# Shaping a nanobody against 6-carboxy-5,6,7,8-tetrahydropterin synthase

The target is a bacterial 6-carboxy-5,6,7,8-tetrahydropterin synthase: MYSLRVEAEFAAAHSLTHFHGKCERLHGHNYRVRAWARGSSLGEGGMLLDFGILKSALREVVGIFDHSYLNDESAFAGDPSAERIARLVFERLEAKLSEAGADSSLLNAVEVYETPTSMARWERDGSALR

The starting binder is a nanobody of 121 residues: QVQLVESGGGLVQAGGSLRLSCAASGRTGSIFVAGWFRQAPGKEREFVAVVLWKNGRADYAHSVKGRFTISRDNAKNTVYLQMNSLKPEDTAVYYCAVLARVREFKFQSYWGQGTQVTVSS

The two are predicted to dock like this:
């Protein structure tokens, strides 16, 4: 199996809200986002998937969040957790790859780092990858 | 590394208006978000409004929507809060805050000392 990884960053803010005893705090992260493609067959130029296509698609998807206040993003059905960001990025990246004419089934996972040591991952169901 | 000074507070009659200013100095090129919070006597500090420094997008607490407007002037490194249709329940110390990027994965909040707003009925 071949694996590819590309990476992009975005910075965003959110408020920590309280209803039961803690003050609201203004909070922010530099998010690091990694997208993984996996497959066993190489195509044109000996590539599983063009790094340029994958990286450009990832930058476009996360660019919507860059310098934003995530509490306003309606696509989250709640607080904009790293878990929810990872899933949303995966879904949008899958669509972007299809639009670019790439094989979106090669997209394997998205990882979102809130800090260098704290990461959430959304990954393709193994039964779907067959 | 960012210092904040609020001004513009005072005493005002219900239904009146005030404009708060918050001047930022120091490493202001790292400011990501600016906002206003308030604390009434005996209560916890609460969110009022935020503005994104780069694009000017704003968000508001439900209790102030339609009455308060946050804005910023990047050239003057100043954030404003225009408060219209003031009510006695708006009485509080108003704090300016900024969120600044200090390193690749680190943001730091900085707070002003606050300015008193008193709304009499």
């Amino acid at each position: 199996m071949y694996s590819l990884r590309v990476e992009a960053e975005f910075a965003a803010a959110h408020s920590l809200t309280h209803f039961h005893g803690k003050c609201e705090r203004l909070h922010g992260h530099n998010y690091r986002v990694r997208a993984w493609a996996r497959g066993s067959s190489l195509g044109e130029g000996g590539m599983l998937l063009d790094f340029g296509i994958l990286k450009s698609a990832l930058r476009e998807v996360v660019g919507i969040f860059d310098h934003s206040y995530l509490n306003d993003e309606s696509a989250f059905a709640g607080d904009p957790s790293a878990e929810r960001i990872a899933r949303l990025v995966f879904e949008r990246l899958e669509a972007k790859l299809s639009e670019a004419g790439a094989d979106s089934s090669l997209l394997n996972a998205v990882e979102v780092y809130e800090t260098p040591t704290s990461m959430a991952r959304w990954e393709r169901d193994g039964s779907a990858l067959r | 590394q960012v210092q904040l000074v609020e001004s513009g507070g005072g005493l005002v009659q219900a239904g009146g208006s005030l404009r708060l200013s918050c001047a930022a100095s120091g490493r202001t090129g790292s400011i990501f978000v600016a906002g206003w919070f308030r604390q009434a006597p005996g209560k916890e500090r609460e969110f009022v409004a935020v503005v994104l420094w780069k694009n000017g997008r704003a968000d508001y607490a439900h209790s102030v929507k339609g009455r308060f407007t946050i804005s910023r002037d990047n050239a003057k490194n100043t954030v404003y809060l225009q408060m219209n249709s003031l009510k006695p329940e708006d009485t509080a110390v108003y704090y300016c805050a900024v969120l600044a990027r200090v390193r690749e994965f680190k943001f730091q909040s900085y707070w002003g000392q606050g300015t008193q707003v008193t709304v009499s009925s």

The site spans strand residues of the target, including E9, A11 to A13, L26 to N30, R32 and Y113 to T115. Around them lie loop residues such as H18, R25, D66 to Y69 and P116, along with the helix residues I64 and D72. Numbering runs sequentially along each chain and follows no antibody scheme.

All structures and binding outcomes here come from computation, and none has been measured. Each step makes one or more changes to the incumbent, the best design so far. The first incumbent is the starting nanobody, which has no reliably predicted position on the target.

## Side chains in CDR3 and CDR2

Step 1 makes the change F107E in the binder's CDR3, and predicted affinity falls. An aromatic ring gives way to a flexible, negatively charged side chain. Neither version settles into a trustworthy pose, so there are no contacts to explain the drop. F107 stays.

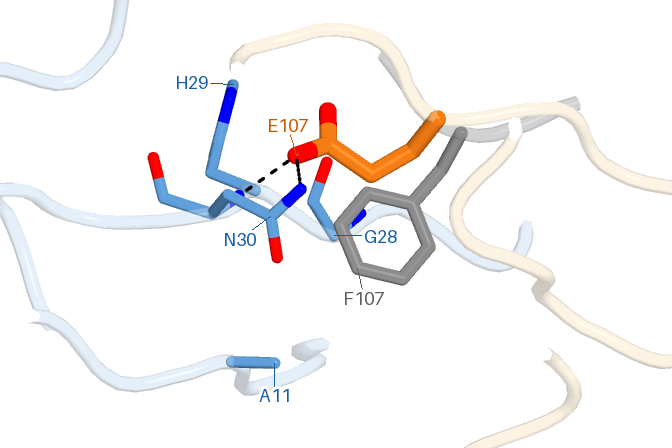
F107E near the target's A11, G28, H29 and N30, with the old side chain in gray, the new one in orange and target residues in blue. Dashes in these pictures mark polar contacts in a single prediction; some don't hold up in repeat predictions, and the text doesn't count them.

Step 2 tries V50Y in CDR2, and the result is a poorer predicted binder. Tyrosine needs much more room than valine, but with the complex still uncertain, we cannot tell whether crowding is the cause. The incumbent keeps V50.

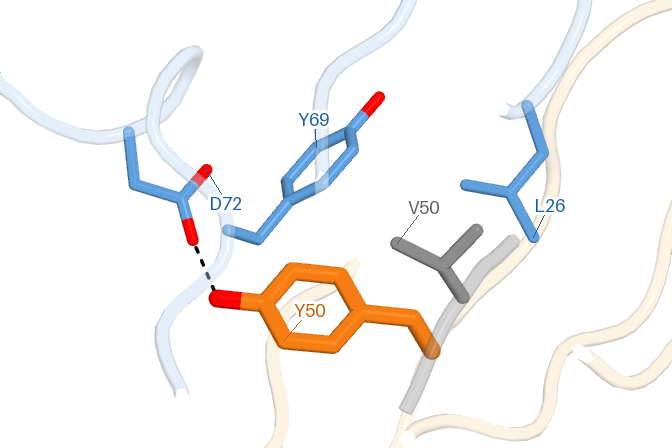
V50Y with the target's L26, Y69 and D72.

In step 3, A58G in CDR2 leaves the ranking about where it was. Removing the methyl group allows the backbone more freedom, yet the nanobody still finds no definite place on the target. The change is not carried forward.

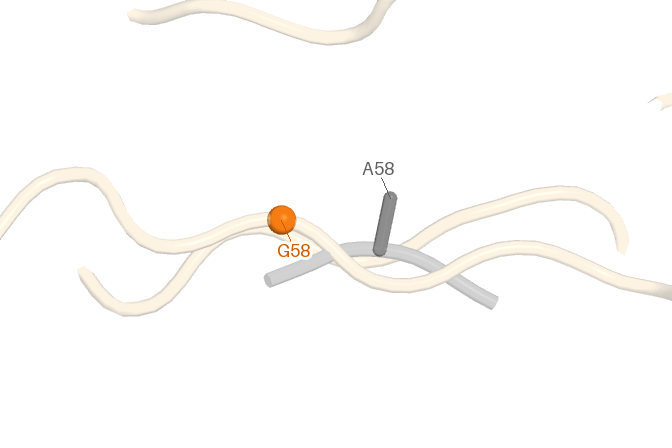
A58G, with no target residue close enough to be drawn.

## Binder position 59

Step 4 introduces D59S in CDR2, and predicted affinity rises sharply. The nanobody now has a credible pose, in which S59 rests against the target's Y69 and forms a hydrogen bond with its D72.

Aspartate in that spot would put one negative charge beside another. Serine is smaller and neutral, and its hydroxyl can donate a hydrogen bond to a carboxylate, which plausibly accounts for the gain. This design becomes the incumbent.

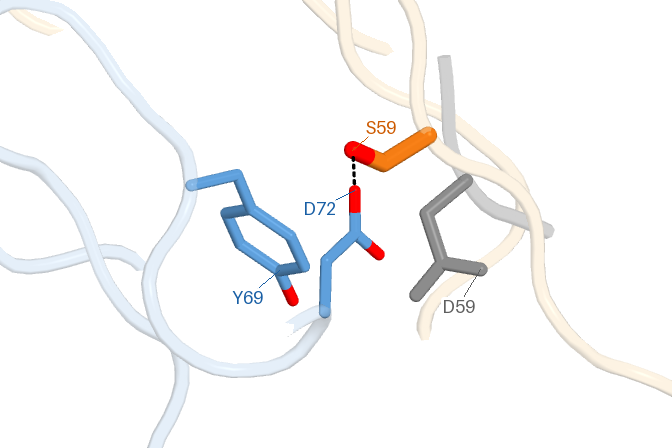
D59S beside the target's Y69 and D72.

Step 5 changes the same position again with S59R, which is predicted to impair binding severely. The pose is no longer reliable, so the serine's contacts with the target's Y69 and D72 have no clear replacement. A positive charge might seem a natural partner for D72, but arginine is long and may simply not fit where serine does. S59 is retained.

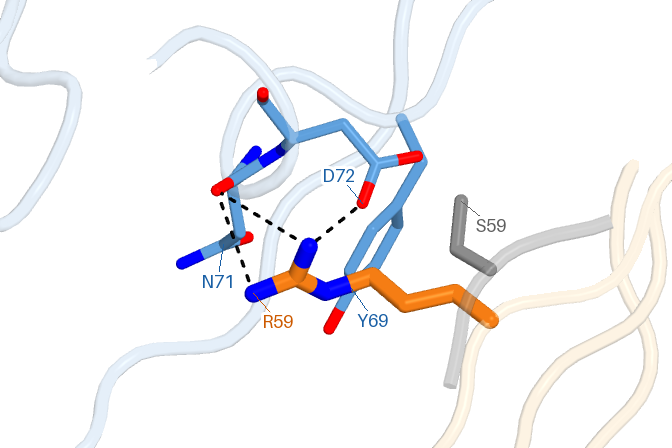
S59R with the target's Y69, N71 and D72.

## Across the three binding loops

Step 6 combines F32W in CDR1, S59N in CDR2, and R101Y and S109T in CDR3. The design ranks far worse.

The binder's F32 lies against the target's A11, A12, A13 and H67. The larger W32 adds a hydrogen bond to H67 but loses A13. N59 keeps the serine's partners and also packs against D72. Y101 only grazes the target's N30, to which R101 donates a hydrogen bond, while T109 turns a faint contact with the target's L26 into a hydrogen bond to its backbone.

Elsewhere, the binder's L99 gains contact with the target's G28, but CDR2 loosens: K54 and N55 let go of the target's H67, and R57 leaves its S68. Those losses may outweigh the new bonds, although no single change can be blamed. All four are discarded.

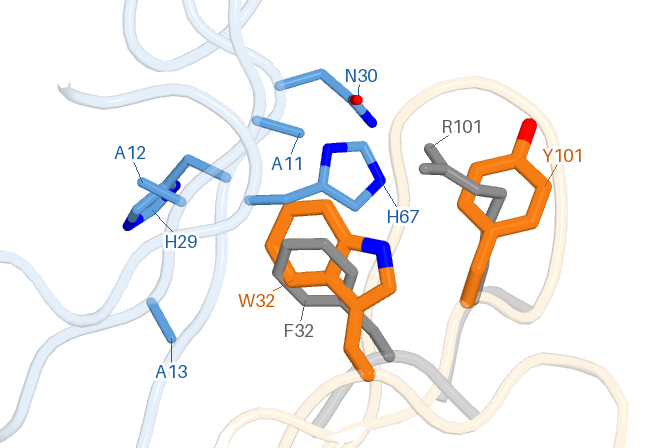
F32W and R101Y among the target's A11 to A13, H29, N30 and H67.

Step 7 alters the same positions with F32L, S59L, R101Y and S109R, and yields a much poorer predicted binder. No dependable pose remains. Leucine at 32 lacks the ring that lies on the target's alanines, and leucine at 59 cannot hydrogen-bond to its D72. The incumbent's R101, bonded to the target's N30, is again replaced, and a long cation is added near the target's L26. Any of these could contribute, and the incumbent stands.

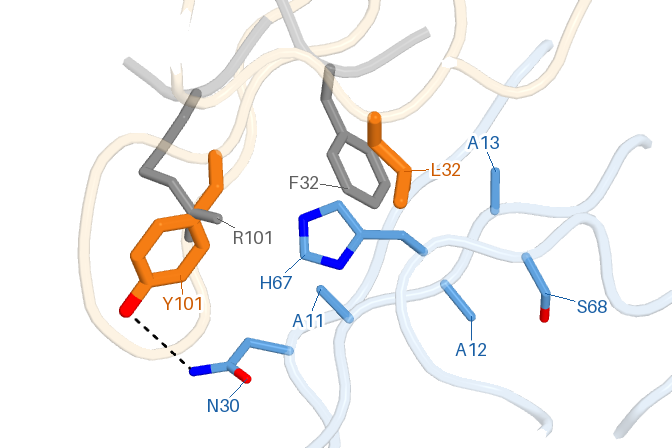
F32L and R101Y with the target's A11 to A13, N30, H67 and S68.

Step 8 brings L52F and K54L in CDR2 together with E104R and F105W in CDR3. The combination is predicted to improve binding.

L52 touches the target's H67 and S68, and F52 extends that contact to A13 and Y69. L54 sits against H67 as the lysine does, but without a charge. In CDR3, R104 preserves the backbone hydrogen bond to the target's N30 and adds a salt bridge to its E9, though it also comes close to the like charge of the target's R32. Where F105 only brushes N30, W105 spreads over the target's R32, E114, T115 and P116.

In exchange, the binder's F32 loses the target's A13, and N55 loses its hydrogen bond to the backbone of H67. Broader aromatic packing and the new salt bridge probably outweigh these costs, but the credit belongs to the group. All four changes enter the new incumbent.

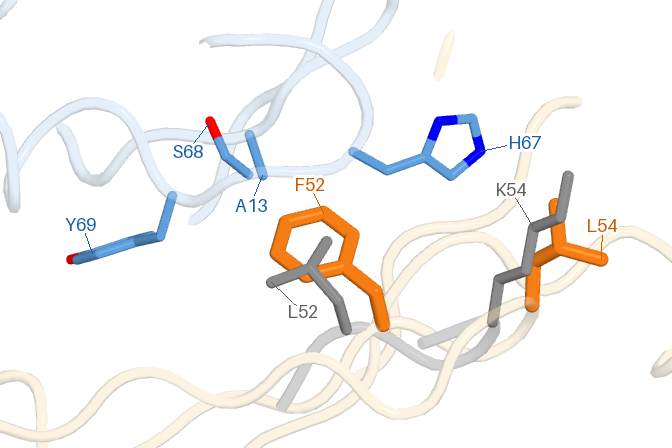
L52F and K54L beside the target's A13, H67, S68 and Y69.

## Around the target's R25, N30 and H67

With S109D in CDR3, step 9 leaves predicted affinity essentially unchanged. Serine hardly reaches the target's L26, whereas aspartate packs against it and forms a salt bridge with the target's R25. The contacts alone do not explain why this brings no benefit, though the cost of pulling water away from charged groups may offset the pairing. S109 stays.

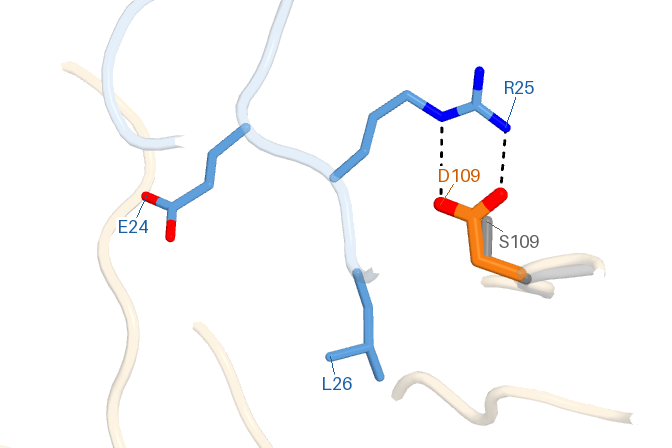
S109D next to the target's E24, R25 and L26.

Step 10 applies F32I in CDR1, L54I and N55D in CDR2, and F107Y in CDR3. Predicted affinity falls steeply, and the nanobody's placement becomes uncertain.

In the incumbent, F32 and L54 both lean on the target's H67, N55 just reaches it, and F107 covers the target's G28, H29 and N30. The changes put two isoleucines, which branch close to the backbone, and a negative charge around H67, while adding a hydroxyl to the ring at 107. Their effects cannot be separated, and none is kept.

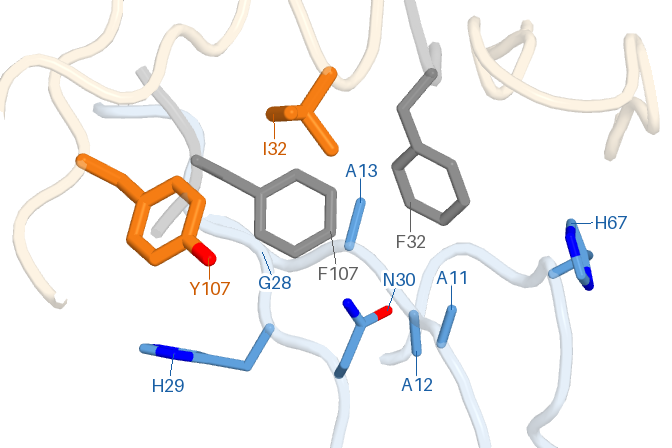
F107Y and F32I with the target's A11 to A13, G28 to N30 and H67.

## Along CDR2 and CDR1

Step 11 makes the change W53P in CDR2, and the design ranks about level with the incumbent. Neither residue holds a steady contact with the target, which may be why such a drastic swap is tolerated. The binder's R57 picks up a hydrogen bond to the backbone of the target's I64, with no clear predicted benefit. W53 remains.

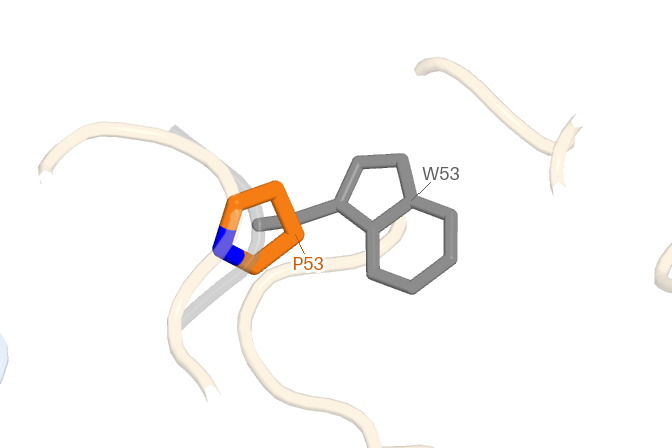
W53P, which has no target residue near enough to show.

Step 12 tests S59N on its own, and this design ranks worse. Like serine, asparagine touches the target's Y69 and hydrogen-bonds to its D72, and it also packs against D72. Since no contact is lost, the cause is not obvious. The bigger amide may fit less comfortably, which would agree with the arginine result. The incumbent keeps its serine.

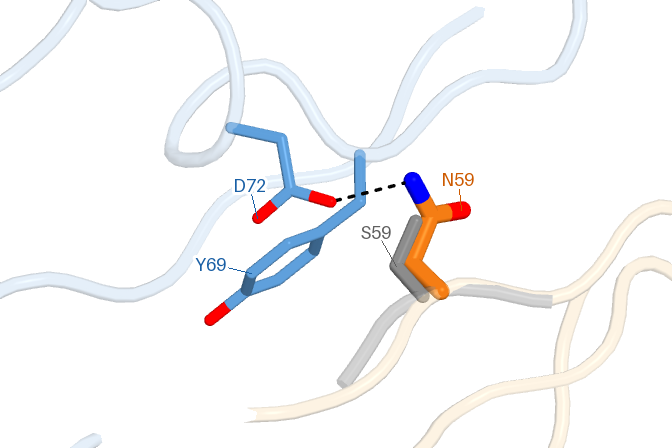
S59N against the target's Y69 and D72.

In step 13, A34S in CDR1 makes no real difference to predicted binding. Neither alanine nor serine stays in touch with the target, so the added hydroxyl appears to have no partner across the interface. A34 is left in place.

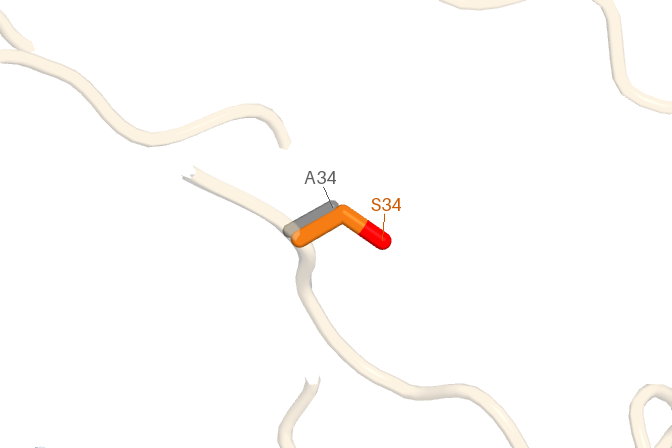
A34S, with no target residue within drawing range.

Step 14 makes the change F32Y in CDR1, giving a far poorer predicted binder. Tyrosine retains the ring's contacts with the target's A11, A12 and H67 and adds a hydrogen bond to the backbone of A11. Meanwhile, the binder's L54 loses its contact with H67. One reading is that accommodating the hydroxyl shifts the ring and disturbs the neighboring CDR2. F32 stays.

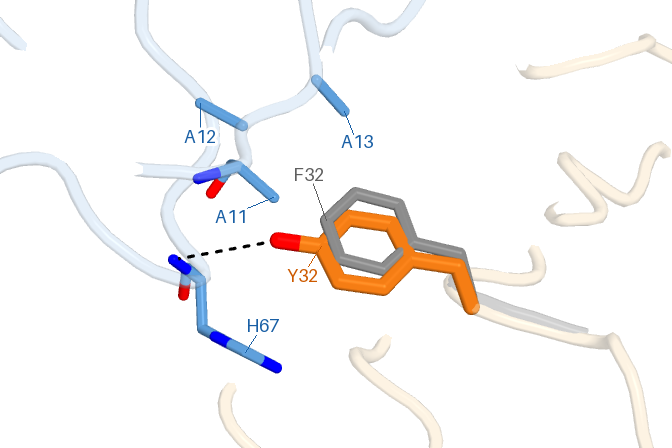
F32Y with the target's A11, A12, A13 and H67.

Step 15 tries S59K in CDR2, and predicted affinity drops a long way. Lysine still touches the target's Y69, but it loses the hydrogen bond to D72 and forms no salt bridge in its place. The binder's L54 and R57 also come away from the target's H67 and S68, suggesting that the long side chain displaces the loop. The change is dropped.

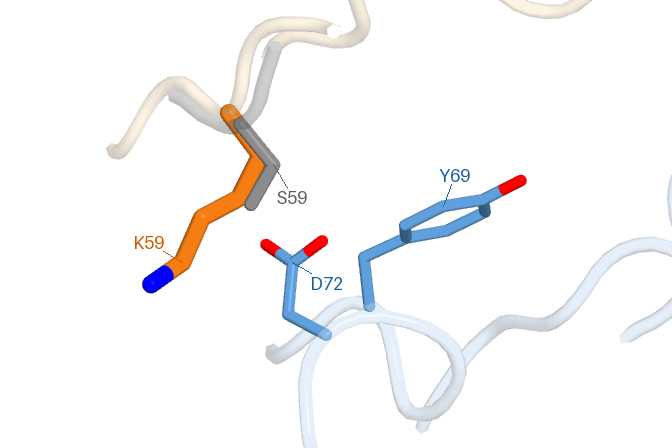
S59K near the target's Y69 and D72.

## The whole interface

The best design is the one from step 8, carrying L52F, K54L, D59S, E104R and F105W: QVQLVESGGGLVQAGGSLRLSCAASGRTGSIFVAGWFRQAPGKEREFVAVVFWLNGRASYAHSVKGRFTISRDNAKNTVYLQMNSLKPEDTAVYYCAVLARVRRWKFQSYWGQGTQVTVSS

It ranks far better than the starting nanobody, although its predicted interface is only moderately confident.

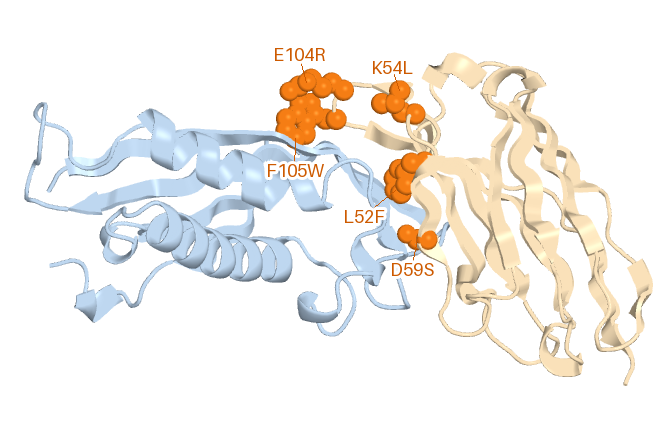
The final complex, with the target in pale blue, the binder in pale orange and the side chains that differ from the start as orange spheres.

## What this target wants from a binder

The predictions favor a small, neutral hydrogen-bond donor at binder position 59, facing the target's Y69 and D72. Serine does best among the residues tried. Asparagine ranks worse, and aspartate, lysine and arginine far worse, so an opposite charge does not appear to make up for a poor fit.

They also favor mostly nonpolar packing around the target's A11 to A13 and H67 to Y69, supplied by the binder's F32, F47, V50, F52 and L54, with R57 resting on S68. Phenylalanine is the preferred residue at 32. Tyrosine alone causes a large predicted loss, while tryptophan, leucine and isoleucine appear only in combinations that fare badly.

In CDR3, the favored design lays the ring of F107 over the target's G28 to N30 and that of W105 over its R32 and E114 to P116. R101 hydrogen-bonds to the target's N30, and R104 pairs with its E9. The support for F52, L54, R104 and W105 applies to them as a set. The binder's F37, R45, L99 and W111 pack along the target's R25 to H27, and E44 bonds to its H18, but none of these is varied.

The predictions argue against extra bulk at 59, a hydroxyl on the ring at 32, glutamate at 107, tyrosine at 50, and changes that pull CDR2 away from the target's H67 and S68. An added hydrogen bond or salt bridge is not enough by itself to raise predicted affinity, and the surrounding packing seems to matter more.